Designing a small helical binder for a UPF0122 protein

The target is the UPF0122 protein E7480_05915 from Eubacteriales, or possibly one domain of it. Its site is a helical surface where nonpolar side chains lie alongside charged ones. All structures and binding outcomes here are computed, not measured.

Target sequence: MYEKDLRLSILLDFYGELLTDKQRQAIEYYYDEDMSLSEIAEHLFISRQGVRDSIKRGEQMLYNMEAKLGLAARFEQQKKNADEILRLTGEISDINLKRSCVPDISVRADKITALAKEILR

Starting binder: SREIDEALIRRLVADNLQAFSTLQNGTKAQMEAEVARSEPELAKAEKIARENDVSGKAERLILILRAWIQALKKEIAAQ

This is the structural model for those sequences.
Amino acid sequence: MYEKDLRLSILLDFYGELLTDKQRQAIEYYYDEDMSLSEIAEHLFISRQGVRDSIKRGEQMLYNMEAKLGLAARFEQQKKNADEILRLTGEISDINLKRSCVPDISVRADKITALAKEILR
Amino acid sequence: SREIDEALIRRLVADNLQAFSTLQNGTKAQMEAEVARSEPELAKAEKIARENDVSGKAERLILILRAWIQALKKEIAAQ
């Protein structure tokens, strides 16, 4: 029984252009559109085993590239860091509003927030 | 046009990276040759992206090629 693999979706975003068209299509149909192997086989005009092989080889390529390059993991960590920056700047602004109302603090917190949002775009 | 610029970036990056995959167990000399061949191609792709509005996919392909070249350089230095 297939369960959606969120890690695979991230890897497909990063490395999907390096897969063959059949590999990428088979993976997308199977995981994103939840098509059965039989449905994919009819759609791509290949055998069910050909679909299975295309998915397996495409998955191996995605994982091998990430093992070598680590870009998806680095991007994910950068997003986590930016999210934490947003959380902390929100706390700084909240503390300032509640205690001191120092405009220079709010200005700096707003600038940091904007930079973190650019990272997350 | 944006479509033409992105197609050029895709070709430069994907074709070069596919050649890198073929040589990923290469000798030091083979890795050095691939770095020398690929750095001008990365520079071309970066120039296109710098001078034009390209998609996130195109920017991601450039990042992948850059990371691949750095990985080769690291492996070369380890020998």

The 79-residue binder meets the site with helices 1 and 3. Each design is made from the running best and compared with it, and substitutions always refer to the binder.

What happens with Arg60 to Met and Ile64 to Tyr, both in helix 3? The pair is predicted to be severely damaging. Arg60 originally rests on the target's Phe14, and Ile64 on its Tyr15 and Leu18, but the variant cannot be placed reliably. Either the lost charge or the bulkier ring could be responsible.

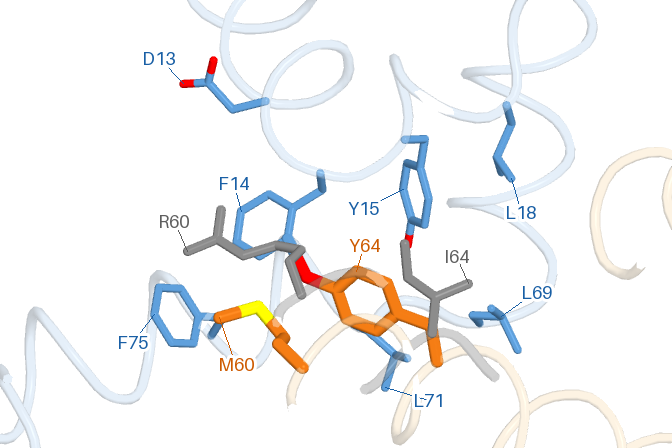
Arg60 to Met and Ile64 to Tyr near target Phe14, Tyr15 and Leu18, with old side chains gray, new ones orange and target residues blue. In every panel, a dashed line is a polar contact in that particular model; the description keeps to bonds found in a majority of the models.

How do Arg10 to Val in helix 1 and Leu63 to Gln in helix 3 fare? They are computed to be highly unfavorable, leaving no dependable binding arrangement. Valine cannot keep Arg10's salt bridge to the target's Glu17, and glutamine puts a polar group where Leu63 grazes the target's Leu71. Their effects cannot be separated.

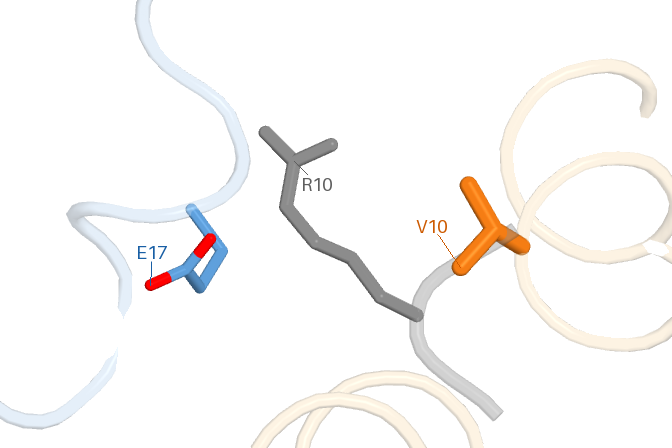
Arg10 to Val, with target Glu17.

What about Ala36 to Glu in helix 2? This is predicted to be tolerated, with no real gain. Neither side chain makes lasting contact with the target, and the starting binder remains the running best.

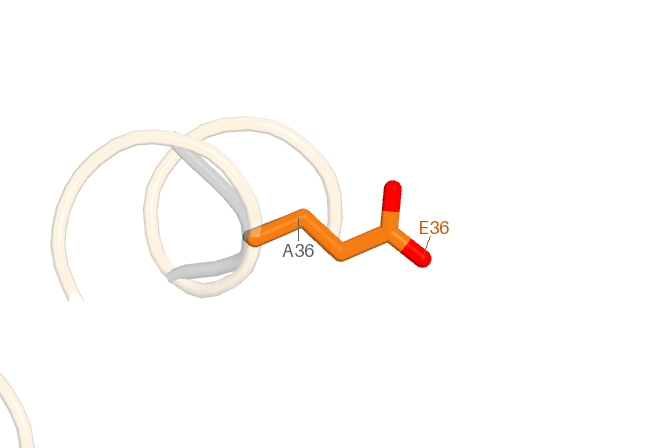
Ala36 to Glu, with the old binder overlaid on the new pose and no target residue nearby.

What does Arg60 to Ala do? It is predicted to destabilize the complex, whose geometry becomes uncertain. Arginine's long side chain lies against the target's Phe14, a contact that a lone methyl group probably cannot replace.

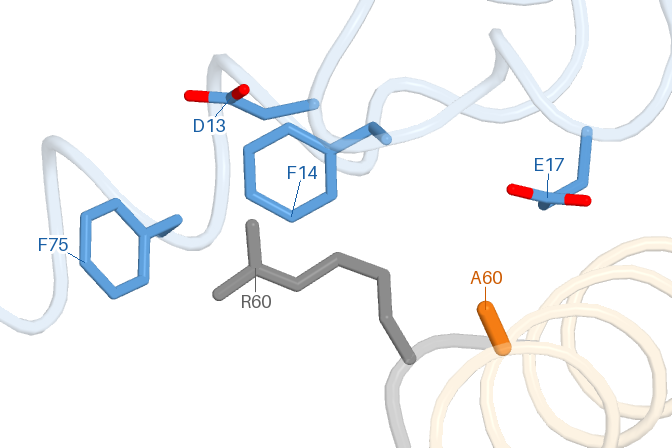
Arg60 to Ala, with target Asp13, Phe14 and Glu17.

How does helix 3 respond to Leu63 to Tyr with Trp68 to Asp? The combination is computed to be very unfavorable. Leu63 brushes the target's Leu71, and Trp68 its Lys68 and Leu69, whereas the variant finds no convincing placement. A carboxylate may be costly in these largely nonpolar surroundings, though the tyrosine could also contribute.

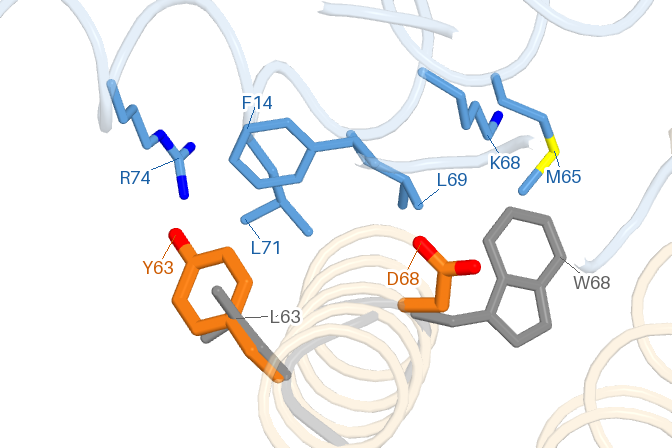
Trp68 to Asp and Leu63 to Tyr, overlaid on the earlier pose, with target Lys68, Leu69 and Leu71.

What comes of Arg60 to Val? It is predicted to be damaging, and the binder's position again becomes unclear. Valine offers the target's Phe14 more nonpolar surface than alanine does, but lacks arginine's reach and polar tip, which may be what matters.

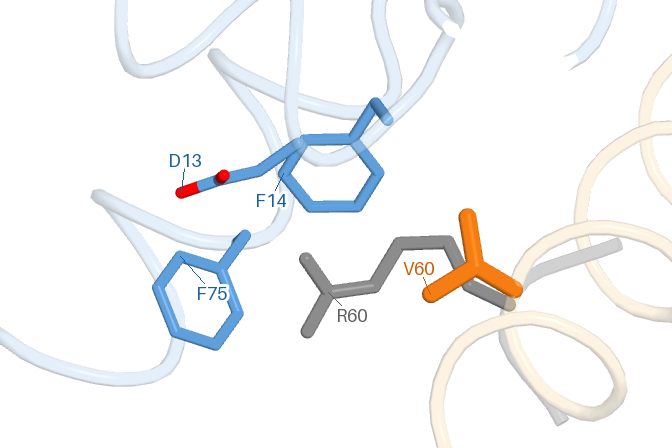
Arg60 to Val, with target Asp13 and Phe14.

How do Leu63 to Phe and Ile64 to Val fare together? They are predicted to stabilize the complex greatly, and this design becomes the running best. Phe63 sits against the target's Leu71, which leucine only grazed, while position 64 shifts from the target's Tyr15 and Leu18 to Leu71 as well.

Helix 1 adjusts too. The binder's Val13 and Asn16 pick up the target's Leu18, and its Phe20 reaches Met61. Meanwhile, the binder's Arg10 loses its salt bridge, and its Leu17 leaves the target's Met65. A larger side chain beside a smaller one seems to let the helices settle differently.

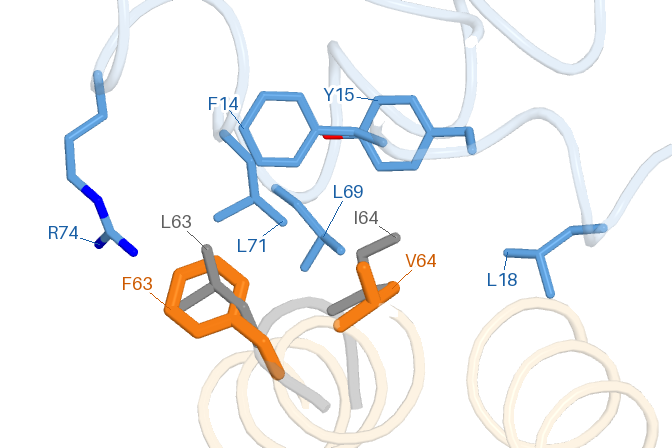
Leu63 to Phe and Ile64 to Val, with target Phe14, Tyr15, Leu18 and Leu71.

What follows from Arg60 to Leu with Phe63 to Trp? The pair is computed to be strongly unfavorable, with no trustworthy pose. In the running best, Arg60 hydrogen-bonds to the backbone of the target's Asp13, which leucine's side chain cannot do. Tryptophan might also be too large for Phe63's place on the target's Leu71.

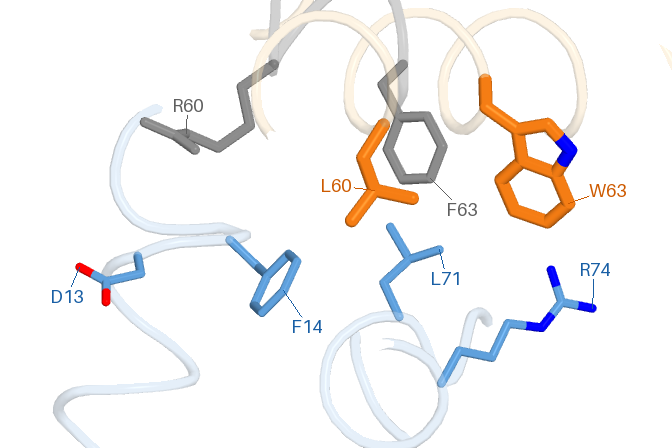
Arg60 to Leu and Phe63 to Trp, with target Asp13, Phe14 and Leu71.

What if Val64 goes back to Ile? The reversal is predicted to destabilize the complex sharply. Isoleucine keeps valine's contact with the target's Leu71 and also touches Tyr15, so lost contacts do not explain the result. Its extra carbon may hinder close seating of the helix.

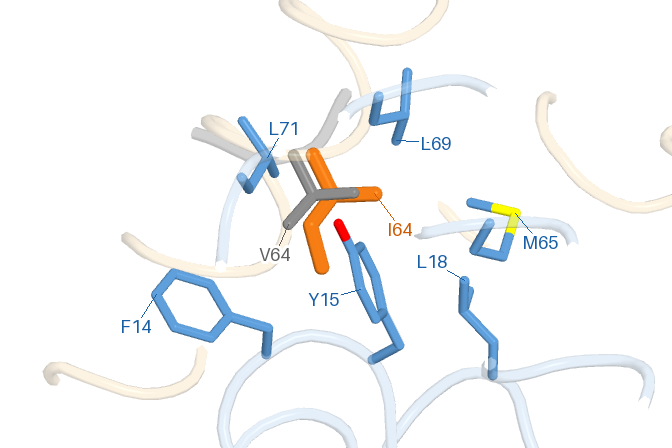
Val64 to Ile, with target Tyr15 and Leu71.

What is the effect of Phe20 to Leu in helix 1? It is predicted to be very damaging. Phe20 spreads across the target's Met61, Asn64 and Met65, while the leucine variant has no well-defined placement. A broad, flat ring probably covers the methionines in a way that a smaller, branched side chain cannot.

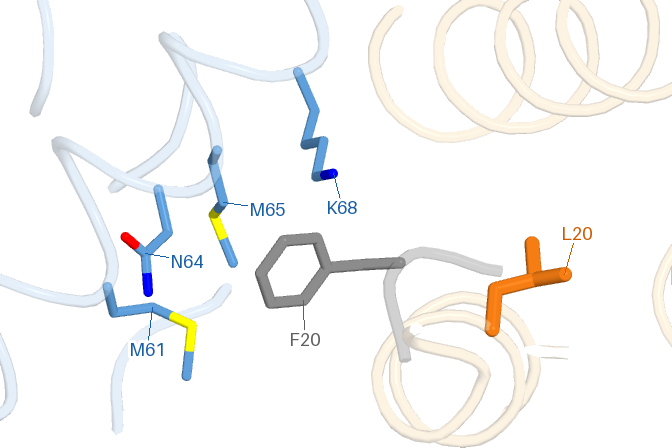
Phe20 to Leu, overlaid on the earlier pose, with target Met61, Asn64 and Met65.

How does Lys57 to Tyr in helix 3 turn out? It is computed to be highly unfavorable, and the arrangement of the complex becomes doubtful. Lys57 lies along the target's Glu17 and forms a salt bridge with it. That attraction, which tyrosine cannot supply, apparently outweighs any repulsion from the target's nearby Arg24.

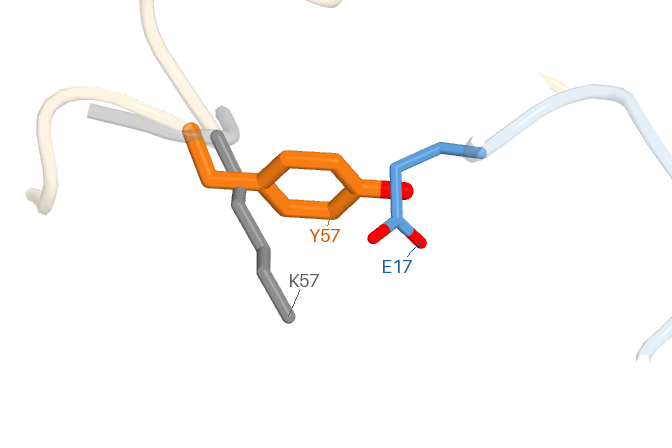
Lys57 to Tyr, overlaid on the earlier pose, with target Glu17.

What if Phe63 goes back to Leu? This is predicted to destabilize the complex substantially. Where the ring sat against the target's Leu71, leucine only skims Leu71 and Phe14. The binder's Val13 and Asn16 lose the target's Leu18, and its Leu23 loses Lys68, although its Phe20 gains that lysine. Since undoing either Phe63 or Val64 is costly, the two appear to work as a pair.

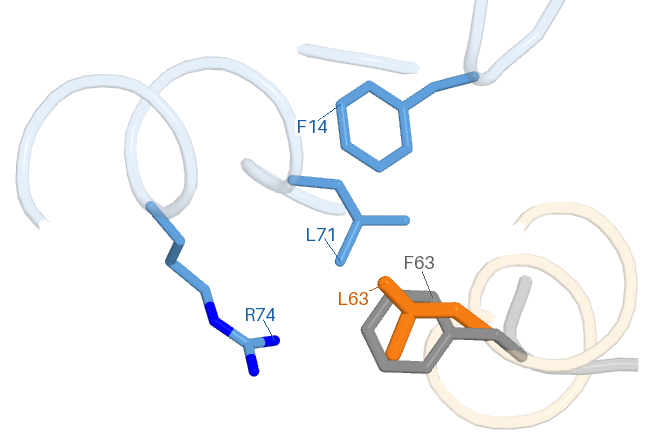
Phe63 to Leu, with target Phe14 and Leu71.

What does Leu17 to Tyr do in helix 1? It is predicted to be tolerated, and the running best stands. Leucine touches the target's Leu18, whereas tyrosine has no steady partner, and the binder's Val13 loses Leu18 too. These contacts may be less important than others.

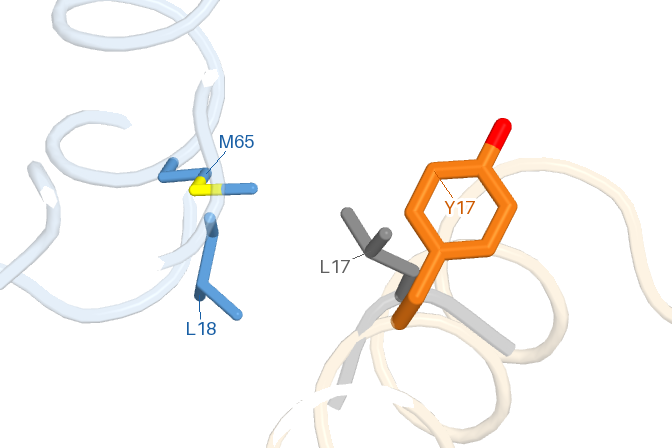
Leu17 to Tyr, with target Leu18 and Met65.

And Arg37 to Phe in helix 2? It is computed to be strongly unfavorable, with the binder no longer reliably positioned. Arg37 has no persistent contact with the target, so the interface offers no explanation. An effect on the binder's own fold is possible.

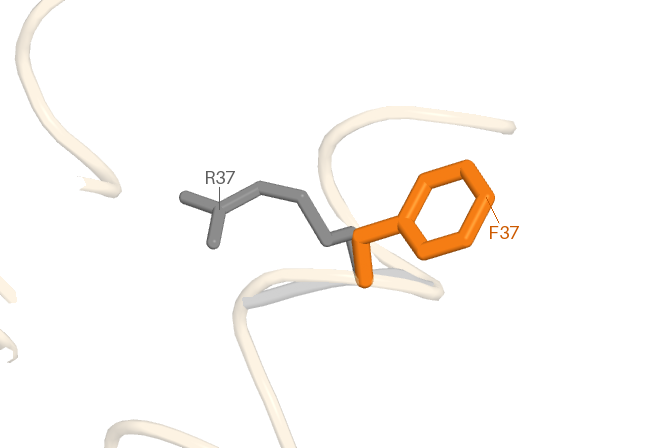
Arg37 to Phe, overlaid on the earlier pose, with no target residue nearby.

What does Asp15 to Leu bring to helix 1? It is predicted to be advantageous, and this design becomes the running best. Neither residue touches the target steadily, so any benefit is presumably indirect. Leucine favors helices more than aspartate does and may steady the one that carries Phe20.

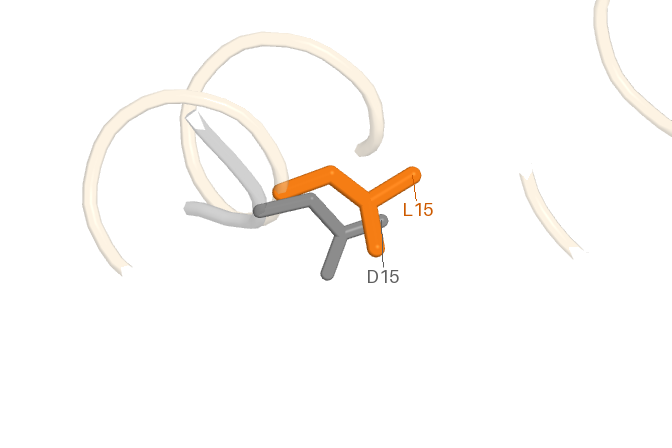
Asp15 to Leu, with no target residue nearby.

How do Asn16 to Ser in helix 1 and Trp68 to Phe in helix 3 fare? Together they are computed to be about neutral, and are not carried forward. Serine keeps asparagine's contact with the target's Leu18. Phenylalanine retains tryptophan's contacts with the target's Met65 and Leu69, trading Lys68 for Leu18. The binder's Val13 gains the target's Glu17 while its Val64 loses Tyr15 and Leu71, so gains and losses may cancel.

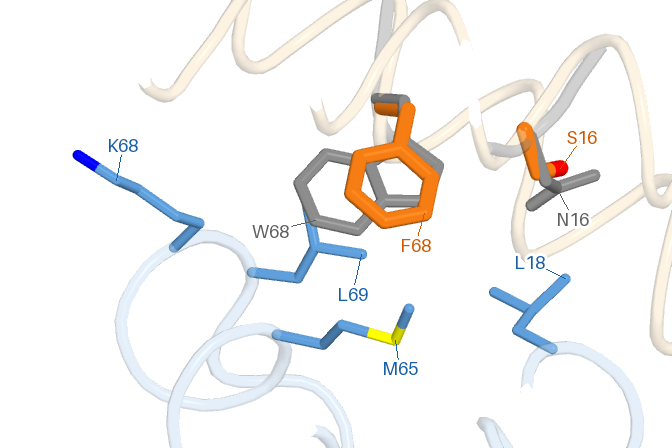
Asn16 to Ser and Trp68 to Phe, with target Leu18, Met65, Lys68 and Leu69.

The best design overall carries Asp15 to Leu, Leu63 to Phe and Ile64 to Val. It is predicted to be far more favorable than the starting binder, with a confidently modelled interface.

Final binder: SREIDEALIRRLVALNLQAFSTLQNGTKAQMEAEVARSEPELAKAEKIARENDVSGKAERLIFVLRAWIQALKKEIAAQ

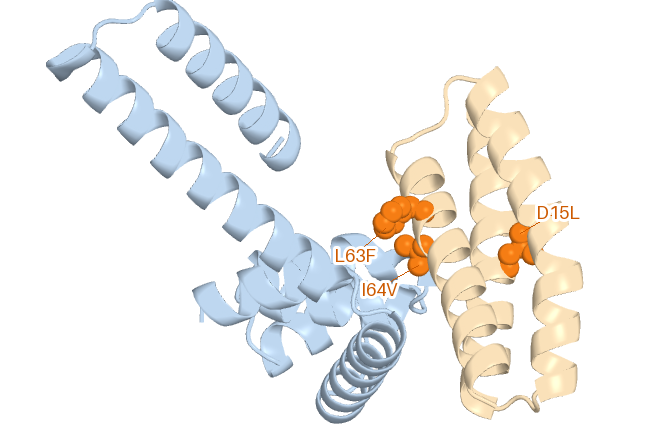
The final complex, with the target pale blue, the binder pale orange and side chains that differ from the start as orange spheres.

What does this target want from a binder? The predictions favor close nonpolar packing with polar anchors alongside. On helix 3, that means Phe63 beside a compact Val64, together covering the target's Phe14, Tyr15 and Leu71, and an aromatic residue at 68 against its Met65 and Leu69. On helix 1, Phe20 spans the target's Met61 and Met65, while the more forgiving positions 16 and 17 meet its Leu18.

The favored anchors are the binder's Lys57, paired with the target's Glu17, and its Arg60, which reaches the Asp13 backbone and rests on Phe14. The predictions argue against replacing those charges with uncharged side chains, shrinking the rings at 20 or 63 to leucine, or enlarging Val64. Away from the interface, they favor leucine at binder position 15 and disfavor phenylalanine at 37.